# Swapping side chains on an antibody Fv against a DUF1499 protein

The starting design is an antibody Fv set against the strands and neighbouring loops of a DUF1499 domain-containing protein from Thermoactinomycetaceae. Nothing here is measured: every structure and every effect on binding is a prediction.

Target: MSGMKRFFSGITETGEHAAETDLKTHYYRARAAEAGERLLQLPKQNPSFKLIHYDQERGEVMFEYKNALGLTHDIVVTIFSITPIRSAVDIHAAIRGRIFDFGWNRKIVRLIYAHLNQTLTTESGA

Starting design: VH: QVQLQQSGDDLVKPGASVKLSCKASGYTFTDYSIDWIKQRPGQGLEWIGRIYPRIRRTYYNEIFKGKATLTVDISSSTAYIQLSSLSSEDSAVYFCARSLKNSPAYGYWGQGTSVTVSS VL: DIQMTQSPASLSASVGETVTITCRTSGDVHGHLAWYQQKQGKSPQLLVYNANTLADGVPSRFSGSGSVTQYTLKISSLQPEDFGNYYCQHYFSRRYTFGGGTKVEIK

Here is the predicted structure of the unmutated complex.
Amino acid sequence: MSGMKRFFSGITETGEHAAETDLKTHYYRARAAEAGERLLQLPKQNPSFKLIHYDQERGEVMFEYKNALGLTHDIVVTIFSITPIRSAVDIHAAIRGRIFDFGWNRKIVRLIYAHLNQTLTTESGA
Amino acid sequence: QVQLQQSGDDLVKPGASVKLSCKASGYTFTDYSIDWIKQRPGQGLEWIGRIYPRIRRTYYNEIFKGKATLTVDISSSTAYIQLSSLSSEDSAVYFCARSLKNSPAYGYWGQGTSVTVSS
Amino acid sequence: DIQMTQSPASLSASVGETVTITCRTSGDVHGHLAWYQQKQGKSPQLLVYNANTLADGVPSRFSGSGSVTQYTLKISSLQPEDFGNYYCQHYFSRRYTFGGGTKVEIK
Repeated sequence: MSGMKRFFSGITETGEHAAETDLKTHYYRARAAEAGERLLQLPKQNPSFKLIHYDQERGEVMFEYKNALGLTHDIVVTIFSITPIRSAVDIHAAIRGRIFDFGWNRKIVRLIYAHLNQTLTTESGA
Repeated sequence: QVQLQQSGDDLVKPGASVKLSCKASGYTFTDYSIDWIKQRPGQGLEWIGRIYPRIRRTYYNEIFKGKATLTVDISSSTAYIQLSSLSSEDSAVYFCARSLKNSPAYGYWGQGTSVTVSS
Repeated sequence: DIQMTQSPASLSASVGETVTITCRTSGDVHGHLAWYQQKQGKSPQLLVYNANTLADGVPSRFSGSGSVTQYTLKISSLQPEDFGNYYCQHYFSRRYTFGGGTKVEIK
């Protein structure tokens, strides 16, 4: 997804072929359940995140994030099992009710990945 | 038993809108997303989008943005797709589908609703 | 986005033959791939998910295999009720993509 399209859509998503490194799919040496459990701890570290739902079997974690302007973002984190000891994580962030996010969605993506990078072992894709 | 019961077939005029329904039963409606899939006569399957009823968050295939609008009514466990500004290219069968419990693969499908746009 | 190329587009086979349908992906989907059967006038039905797991109630003559970017559906001892269309689908992103389909005709 191009940066211009992302900026005007109110949506930022990660992916294997994202142009920006911080928006590429991240890989971890962890079981999918372990990655999910680390994500459940994120609201304790950053109270701007609120856990809405965790579906361990489908690998989905849903948050709301309230930015400094009081606007809400809806977030779905998807965890893919690669092997029994490796997982991939993608993030979709969208500002609620607007078509401009002013860079907040990308900041949220970076915050989520920073949390995972600090609590899990990162790996290259493959 | 998980069941997805779709509304009856429609014959509509070009330029009109239509709203199709998918009534879910046999499970907790807010625990699963509902996806919509289009199939034109003699053609393959084309993903339209997904709605998560719990948070009412929608995801669309880019080619259906502006064409399709996904909504839900949680009290009736019903998902809807509205198709606007209908043209002959919108003549198709529309399916709703739900994932398995343990995989995103579509284990449950509605019976499909045929929309025919007459000129 | 990950693109899906399904082959062959059609095939004809006799009852009792074994057929193989291939789905190639433009990027590694890590086994997050399903196969569906659609008989004429009916909804698609799940055959295989996670590349090689047979869905409940599906006859054992169906099997899935593959990894990385190449996945196959095998139908052993083809039966008259197996004619129809077959589709692969990946779910290694939140934007799902179907293969173009394979029509299986019984001679």

Numbering is sequential along each chain, with no antibody scheme. Binder residues carry VH or VL; all others belong to the target.

CDR-H1 and CDR-H3 meet the target loop bearing Glu57 and Arg58. CDR-H2 lies across the strands, touching Ile52, His53, Glu60, Met62, Asp74 and His92. The VL loops cover Phe80 through Ile82 and reach Glu13, Val76, Thr78 and His92.

## 1. VL position 94

The first swap is serine in place of VL Arg94, a CDR-L3 residue that hydrogen-bonds to Thr78 and the Val76 backbone and rests against His92. Computed binding to the target is much tighter, and this becomes the running best.

The serine only grazes Thr78, while VH Arg57 gains contact with Ala94. Lost hydrogen bonds hardly explain a gain; perhaps the arginine fits awkwardly in this pose.

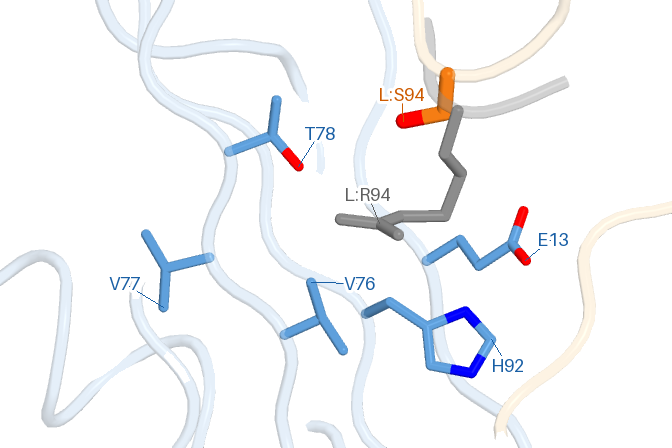
Serine in place of VL Arg94 near Val76, Thr78 and His92, with the old side chain gray, the new one orange and target residues blue. Throughout, dashed lines are the polar contacts of just the one model drawn; the description keeps to bonds found in a majority of the models.

## 2. VH position 103

Next is lysine in place of VH Ser103, which brushes Arg58 from CDR-H3. When it enters the running best, predicted binding declines sharply.

The lysine only skims Glu57 and Arg58, and VH Arg57 loses a hydrogen bond to His92. A long cation may sit badly beside Arg58, but the contacts leave so large a drop unexplained.

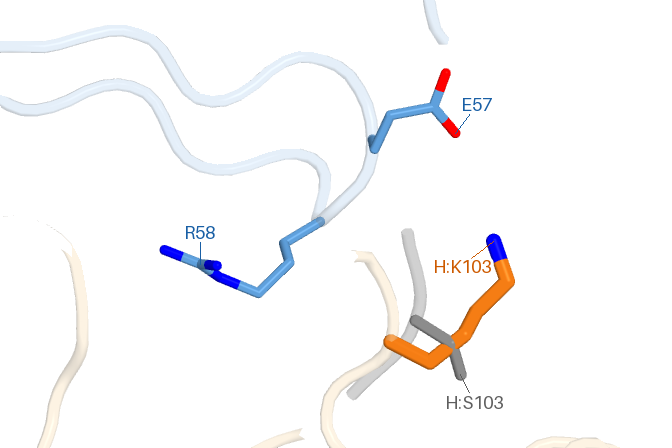
Lysine in place of VH Ser103, with Glu57 and Arg58.

## 3. VH positions 32 and 99

This trial pairs glutamine in place of VH Tyr32 with glutamate in place of VH Ser99. The tyrosine lies against Arg58, which the serine just reaches. The variant is expected to bind far less avidly than the running best.

No reliable pose emerges. Losing an aromatic face against arginine could hurt, as could crowding in a carboxylate, but the two cannot be separated.

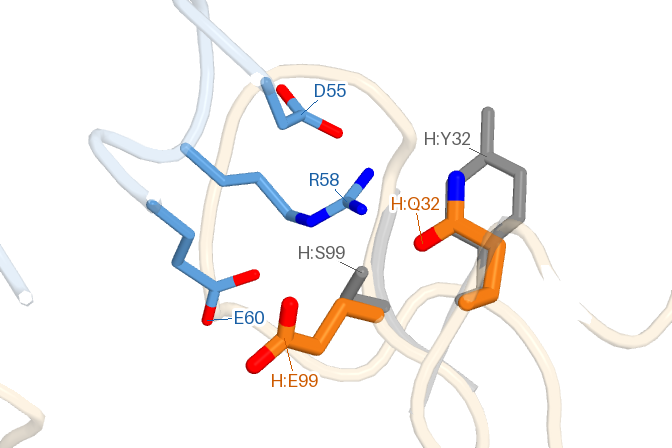
Glutamine in place of VH Tyr32 and glutamate in place of VH Ser99, laid onto the earlier design's pose near Asp55, Arg58 and Glu60.

## 4. VL position 30

Here tryptophan goes in place of VL His30, which leans on Ile82 from CDR-L1. For this variant, predicted affinity falls relative to the running best.

The indole keeps Ile82 and adds Tyr27 and Ala126, while the hydrogen bond from VH Arg57 to His92 disappears. The larger ring may nudge the Fv out of position despite touching more surface.

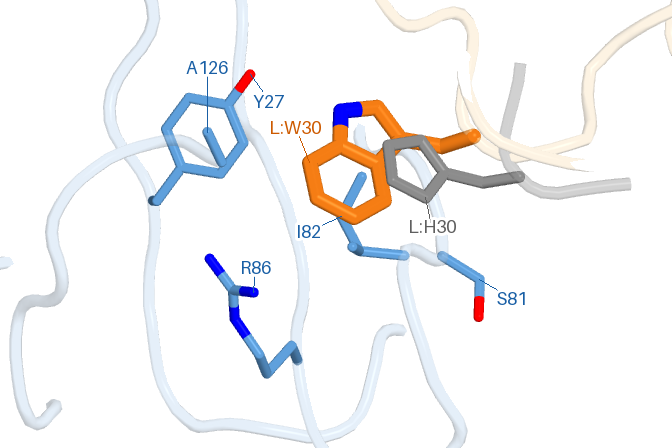
Tryptophan in place of VL His30, with Tyr27, Ile82 and Ala126.

## 5. VH position 57

Now comes isoleucine in place of VH Arg57. This CDR-H2 arginine contacts Asp74, Val76 and Ala94 and hydrogen-bonds to His92. The predicted outcome against the running best is a gain, and the swap is carried forward.

Isoleucine settles against Asp74, Val76 and His92, and VH Arg56 now touches Arg96. The patch around Val76 probably prefers a nonpolar side chain to a partly buried charge, even at the price of a hydrogen bond.

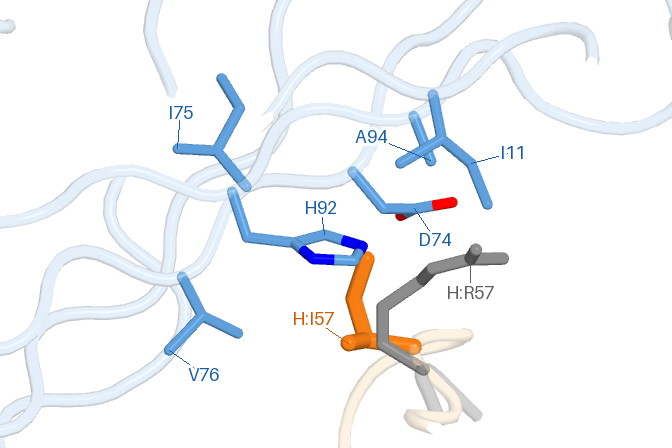
Isoleucine in place of VH Arg57, with Asp74, Val76, His92 and Ala94.

## 6. VH position 57

This trial puts methionine in place of VH Ile57, which sits on Asp74, Val76 and His92. Computed binding is essentially unaltered, so isoleucine stays.

Methionine also reaches Ile75 and Ala94, but VH Ile55 leaves Asp74 and VH Arg56 parts from the like-charged Arg96. Nonpolar character seems to matter more than exact shape.

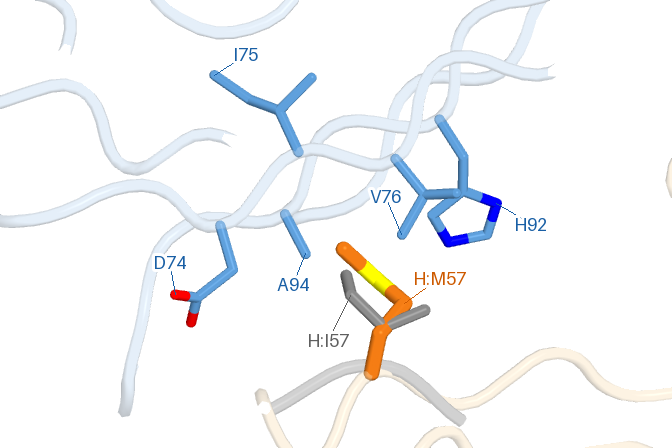
Methionine in place of VH Ile57, with Asp74, Ile75, Val76, His92 and Ala94.

## 7. VH position 52

The swap is tryptophan in place of VH Tyr52, which hydrogen-bonds to Glu60 and lies against both Glu60 and Met62. With it in the running best, modelled binding declines.

Tryptophan retains the hydrogen bond and Met62 but no longer lies against Glu60, while VH Ile57 picks up Ile75. Tyrosine's shape likely serves bonding and packing together better.

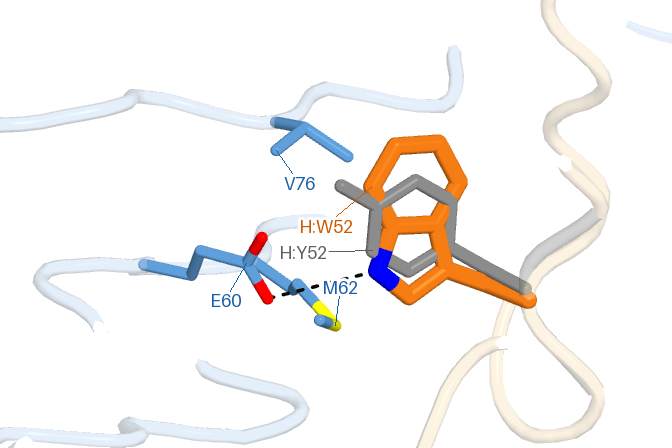
Tryptophan in place of VH Tyr52, with Glu60, Met62 and Val76.

## 8. VH position 31

Next is leucine in place of VH Asp31, whose backbone hydrogen-bonds to Arg58. This binder is predicted to bind about as avidly as the running best, and the swap is not kept.

The bond survives, as one would expect when the main chain supplies it.

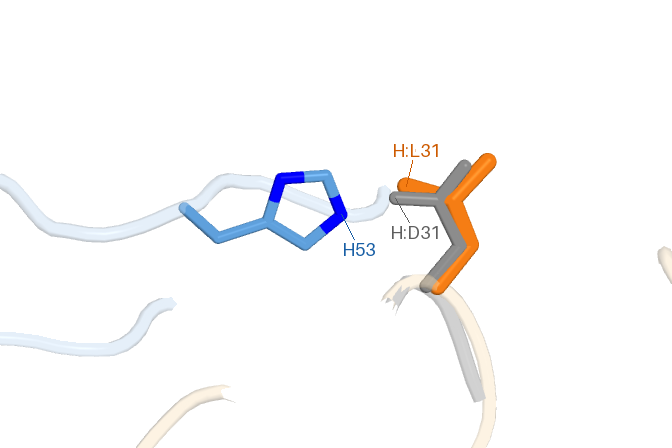
Leucine in place of VH Asp31, with His53.

## 9. VH position 104 and VL position 94

This trial combines arginine in place of VH Pro104 with arginine in place of VL Ser94. The proline has no stable target contact, and the serine now just brushes Glu13. Predicted affinity rises relative to the running best, and both swaps are carried forward.

VH Arg104 hydrogen-bonds to the backbones of Arg58, Gly59 and Ile79 and lies against Arg58 and Phe80. VH Ser99 and the VH Leu100 backbone also gain bonds to Arg58. VL Arg94 adopts different partners from those it started with, forming salt bridges to Glu13 and Asp90 and a bond to the Thr14 backbone.

Backbone carbonyls and carboxylates both suit arginine, so either swap could contribute. The contrast with trial 1 suggests that the value of VL Arg94 depends on its surroundings.

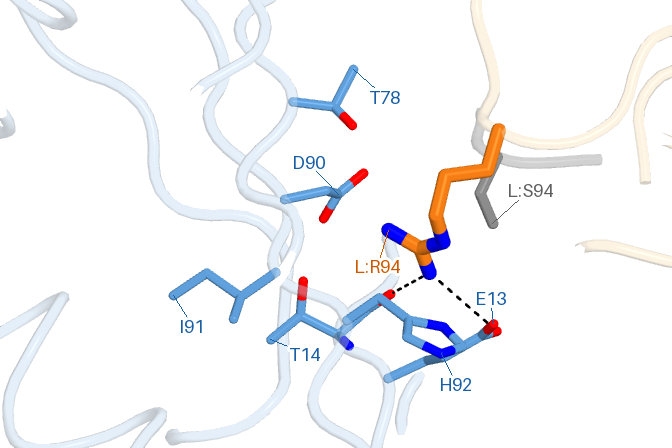
Arginine in place of VL Ser94, with Glu13, Thr14 and Asp90.

## 10. VH position 100

Here serine goes in place of VH Leu100, which binds Arg58 through its backbone. Against the running best, the predicted outcome is a wash, so leucine stays.

That bond persists, and the VH Ser103 backbone adds another to Arg58. Meanwhile VH Asp31 loses Arg58, VH Lys101 loses Glu57 and VH Arg104 loses Gly59. The contacts apparently rearrange at little net cost.

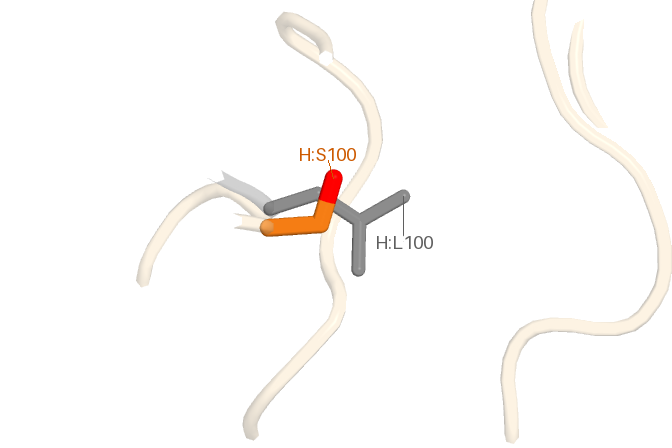
Serine in place of VH Leu100, with no target residue close enough to draw.

## 11. VH position 100

Now it is alanine in place of VH Leu100, the same backbone partner of Arg58. Computed binding is about the same, and the running best stands.

The backbone bond holds, and nearby contacts shift just as with serine. The side chain here seems to contribute little.

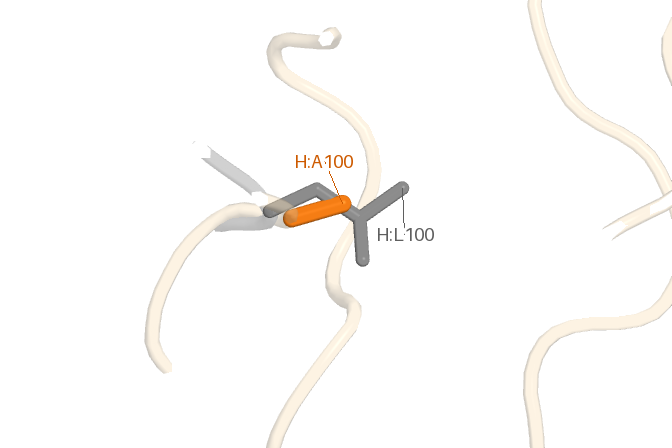
Alanine in place of VH Leu100, with no target residue close enough to draw.

## 12. VH position 57 and VL position 92

This trial pairs valine in place of VH Ile57 with glutamine in place of VL Phe92. The isoleucine touches Asp74, Ile75, Val76 and His92; the phenylalanine covers Phe80 and Ile82. When both enter the running best, predicted binding holds steady, and neither is kept.

Valine gives up Ile75 and glutamine gives up Ile82, while VL Arg94 gains packing against Asp90 and a bond to the Ile91 backbone. Those gains may offset the trimmed nonpolar contact.

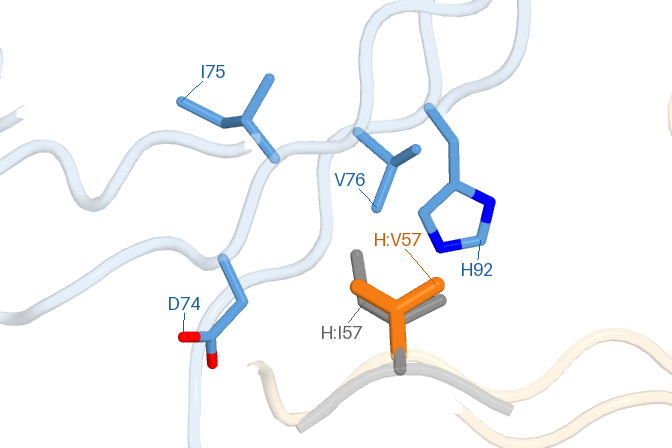
Valine in place of VH Ile57, with Asp74, Ile75, Val76 and His92.

## 13. VH positions 102 and 104

The swaps are histidine in place of VH Asn102, which grazes Glu57, and aspartate in place of VH Arg104, which bonds to the Arg58, Gly59 and Ile79 backbones and touches Phe80. The variant is expected to bind less avidly than the running best.

Histidine rests on Glu57. Aspartate loses the arginine's contacts and sits near the like-charged Glu60. New salt bridges, VH Arg50 to Glu60 and VH Glu62 to Lys5, evidently do not compensate. The charge reversal is the likelier cause, though it is not tested alone.

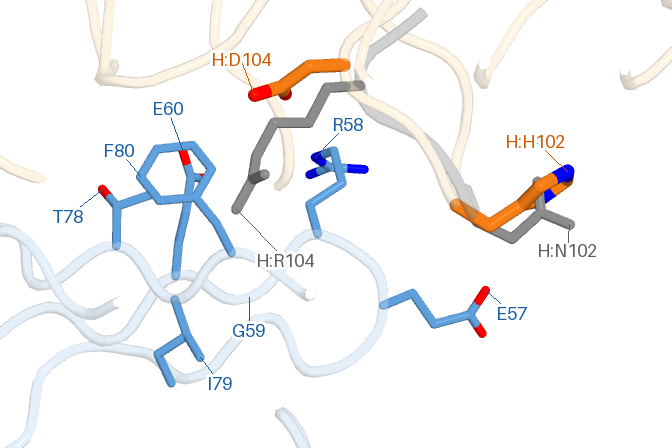
Histidine in place of VH Asn102 and aspartate in place of VH Arg104, with Glu57, Arg58, Gly59, Glu60, Ile79 and Phe80.

## 14. VH position 54

Next is threonine in place of VH Arg54, which lies across Ile52 and His53. Predicted affinity stays level with the running best, so arginine remains.

Threonine only skims those residues and Met62, but VH Ile55 gains contact with Ile52, possibly making up the difference.

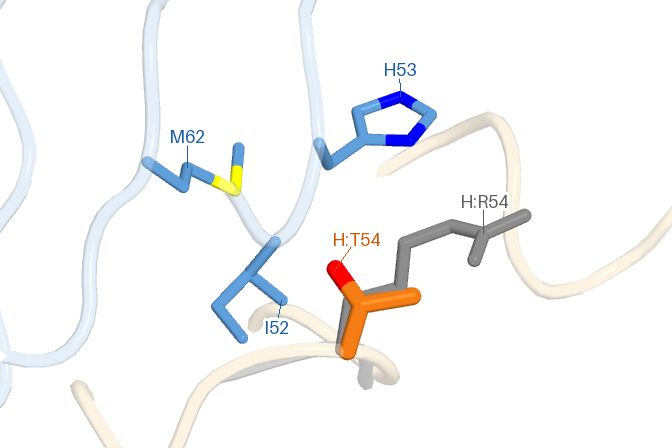
Threonine in place of VH Arg54, with Ile52, His53 and Met62.

## 15. VH position 102

This trial puts lysine in place of VH Asn102, a light contact with Glu57. The modelled outcome is neither gain nor loss, and the running best is unchanged.

Lysine lies against Glu57 without forming a salt bridge, which may be why the opposite charge buys nothing.

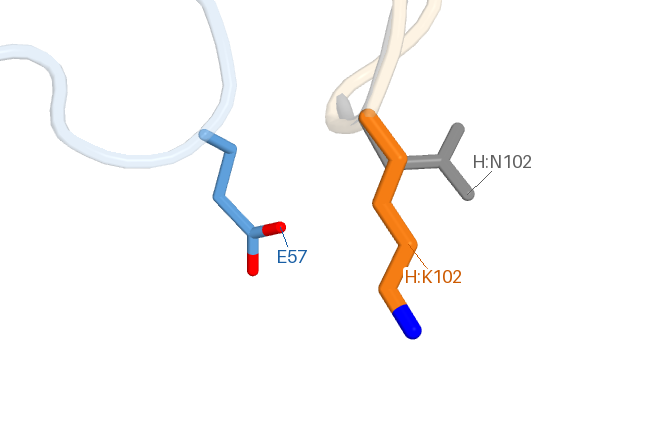
Lysine in place of VH Asn102, with Glu57.

## 16. VH position 101

Here tryptophan goes in place of VH Lys101, which rests on Glu57 and bonds to Arg58 through its backbone. Computed binding is effectively unaltered, so lysine stays.

Tryptophan makes both contacts too, suggesting that neither needs a positive charge.

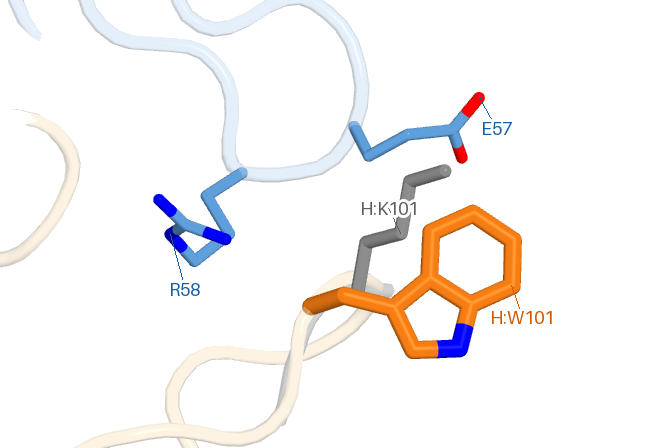
Tryptophan in place of VH Lys101, with Glu57 and Arg58.

## 17. VH position 34

The swap is methionine in place of VH Ile34, a CDR-H1 residue with no stable target contact. With it in the running best, predicted binding holds steady, and it is not adopted.

Methionine also stays clear of the target, consistent with a conservative change outside the interface.

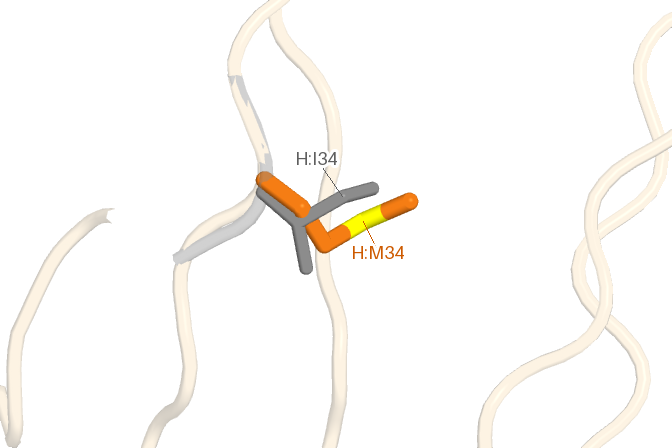
Methionine in place of VH Ile34, with no target residue close enough to draw.

## What this target wants

The overall best is the design from trial 9, with a confidently modelled interface and far tighter predicted binding than the start. It differs only by VH Ile57 and VH Arg104, since VL position 94 returns to arginine.

Final design: VH: QVQLQQSGDDLVKPGASVKLSCKASGYTFTDYSIDWIKQRPGQGLEWIGRIYPRIRITYYNEIFKGKATLTVDISSSTAYIQLSSLSSEDSAVYFCARSLKNSRAYGYWGQGTSVTVSS VL: DIQMTQSPASLSASVGETVTITCRTSGDVHGHLAWYQQKQGKSPQLLVYNANTLADGVPSRFSGSGSVTQYTLKISSLQPEDFGNYYCQHYFSRRYTFGGGTKVEIK

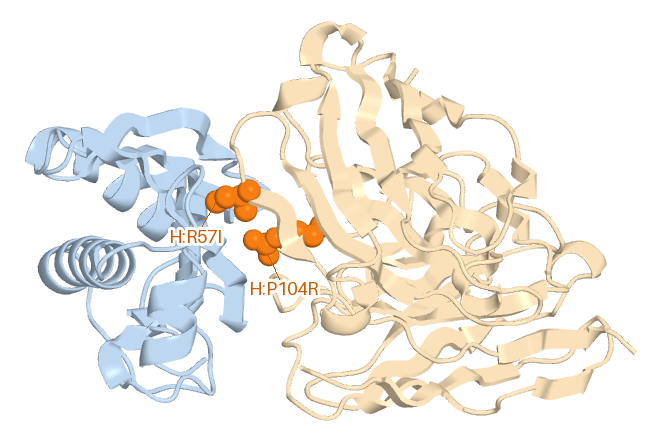
The whole final complex, with the target pale blue, the binder pale orange and side chains that differ from the start as orange spheres.

The predictions favor a nonpolar side chain at VH 57, over Val76 and His92, with methionine doing as well as isoleucine. They favor tyrosine over tryptophan at VH 52, against Glu60 and Met62. They also favor arginines at VH 104 and VL 94 as a pair, the first bonding to target backbone near Phe80, the second bridging Glu13 and Asp90. In the starting context, serine does much better at VL 94.

Arg58 is a hub, held by VH Tyr32, VH Ser99, VH Arg104 and several backbone bonds. Side chains at VH 31, 34, 54, 100, 101 and 102 tolerate the single swaps tried.

The predictions argue against lysine at VH 103, tryptophan at VL 30, glutamine at VH 32 combined with glutamate at VH 99, and histidine at VH 102 combined with aspartate at VH 104, which puts a negative charge beside Glu60.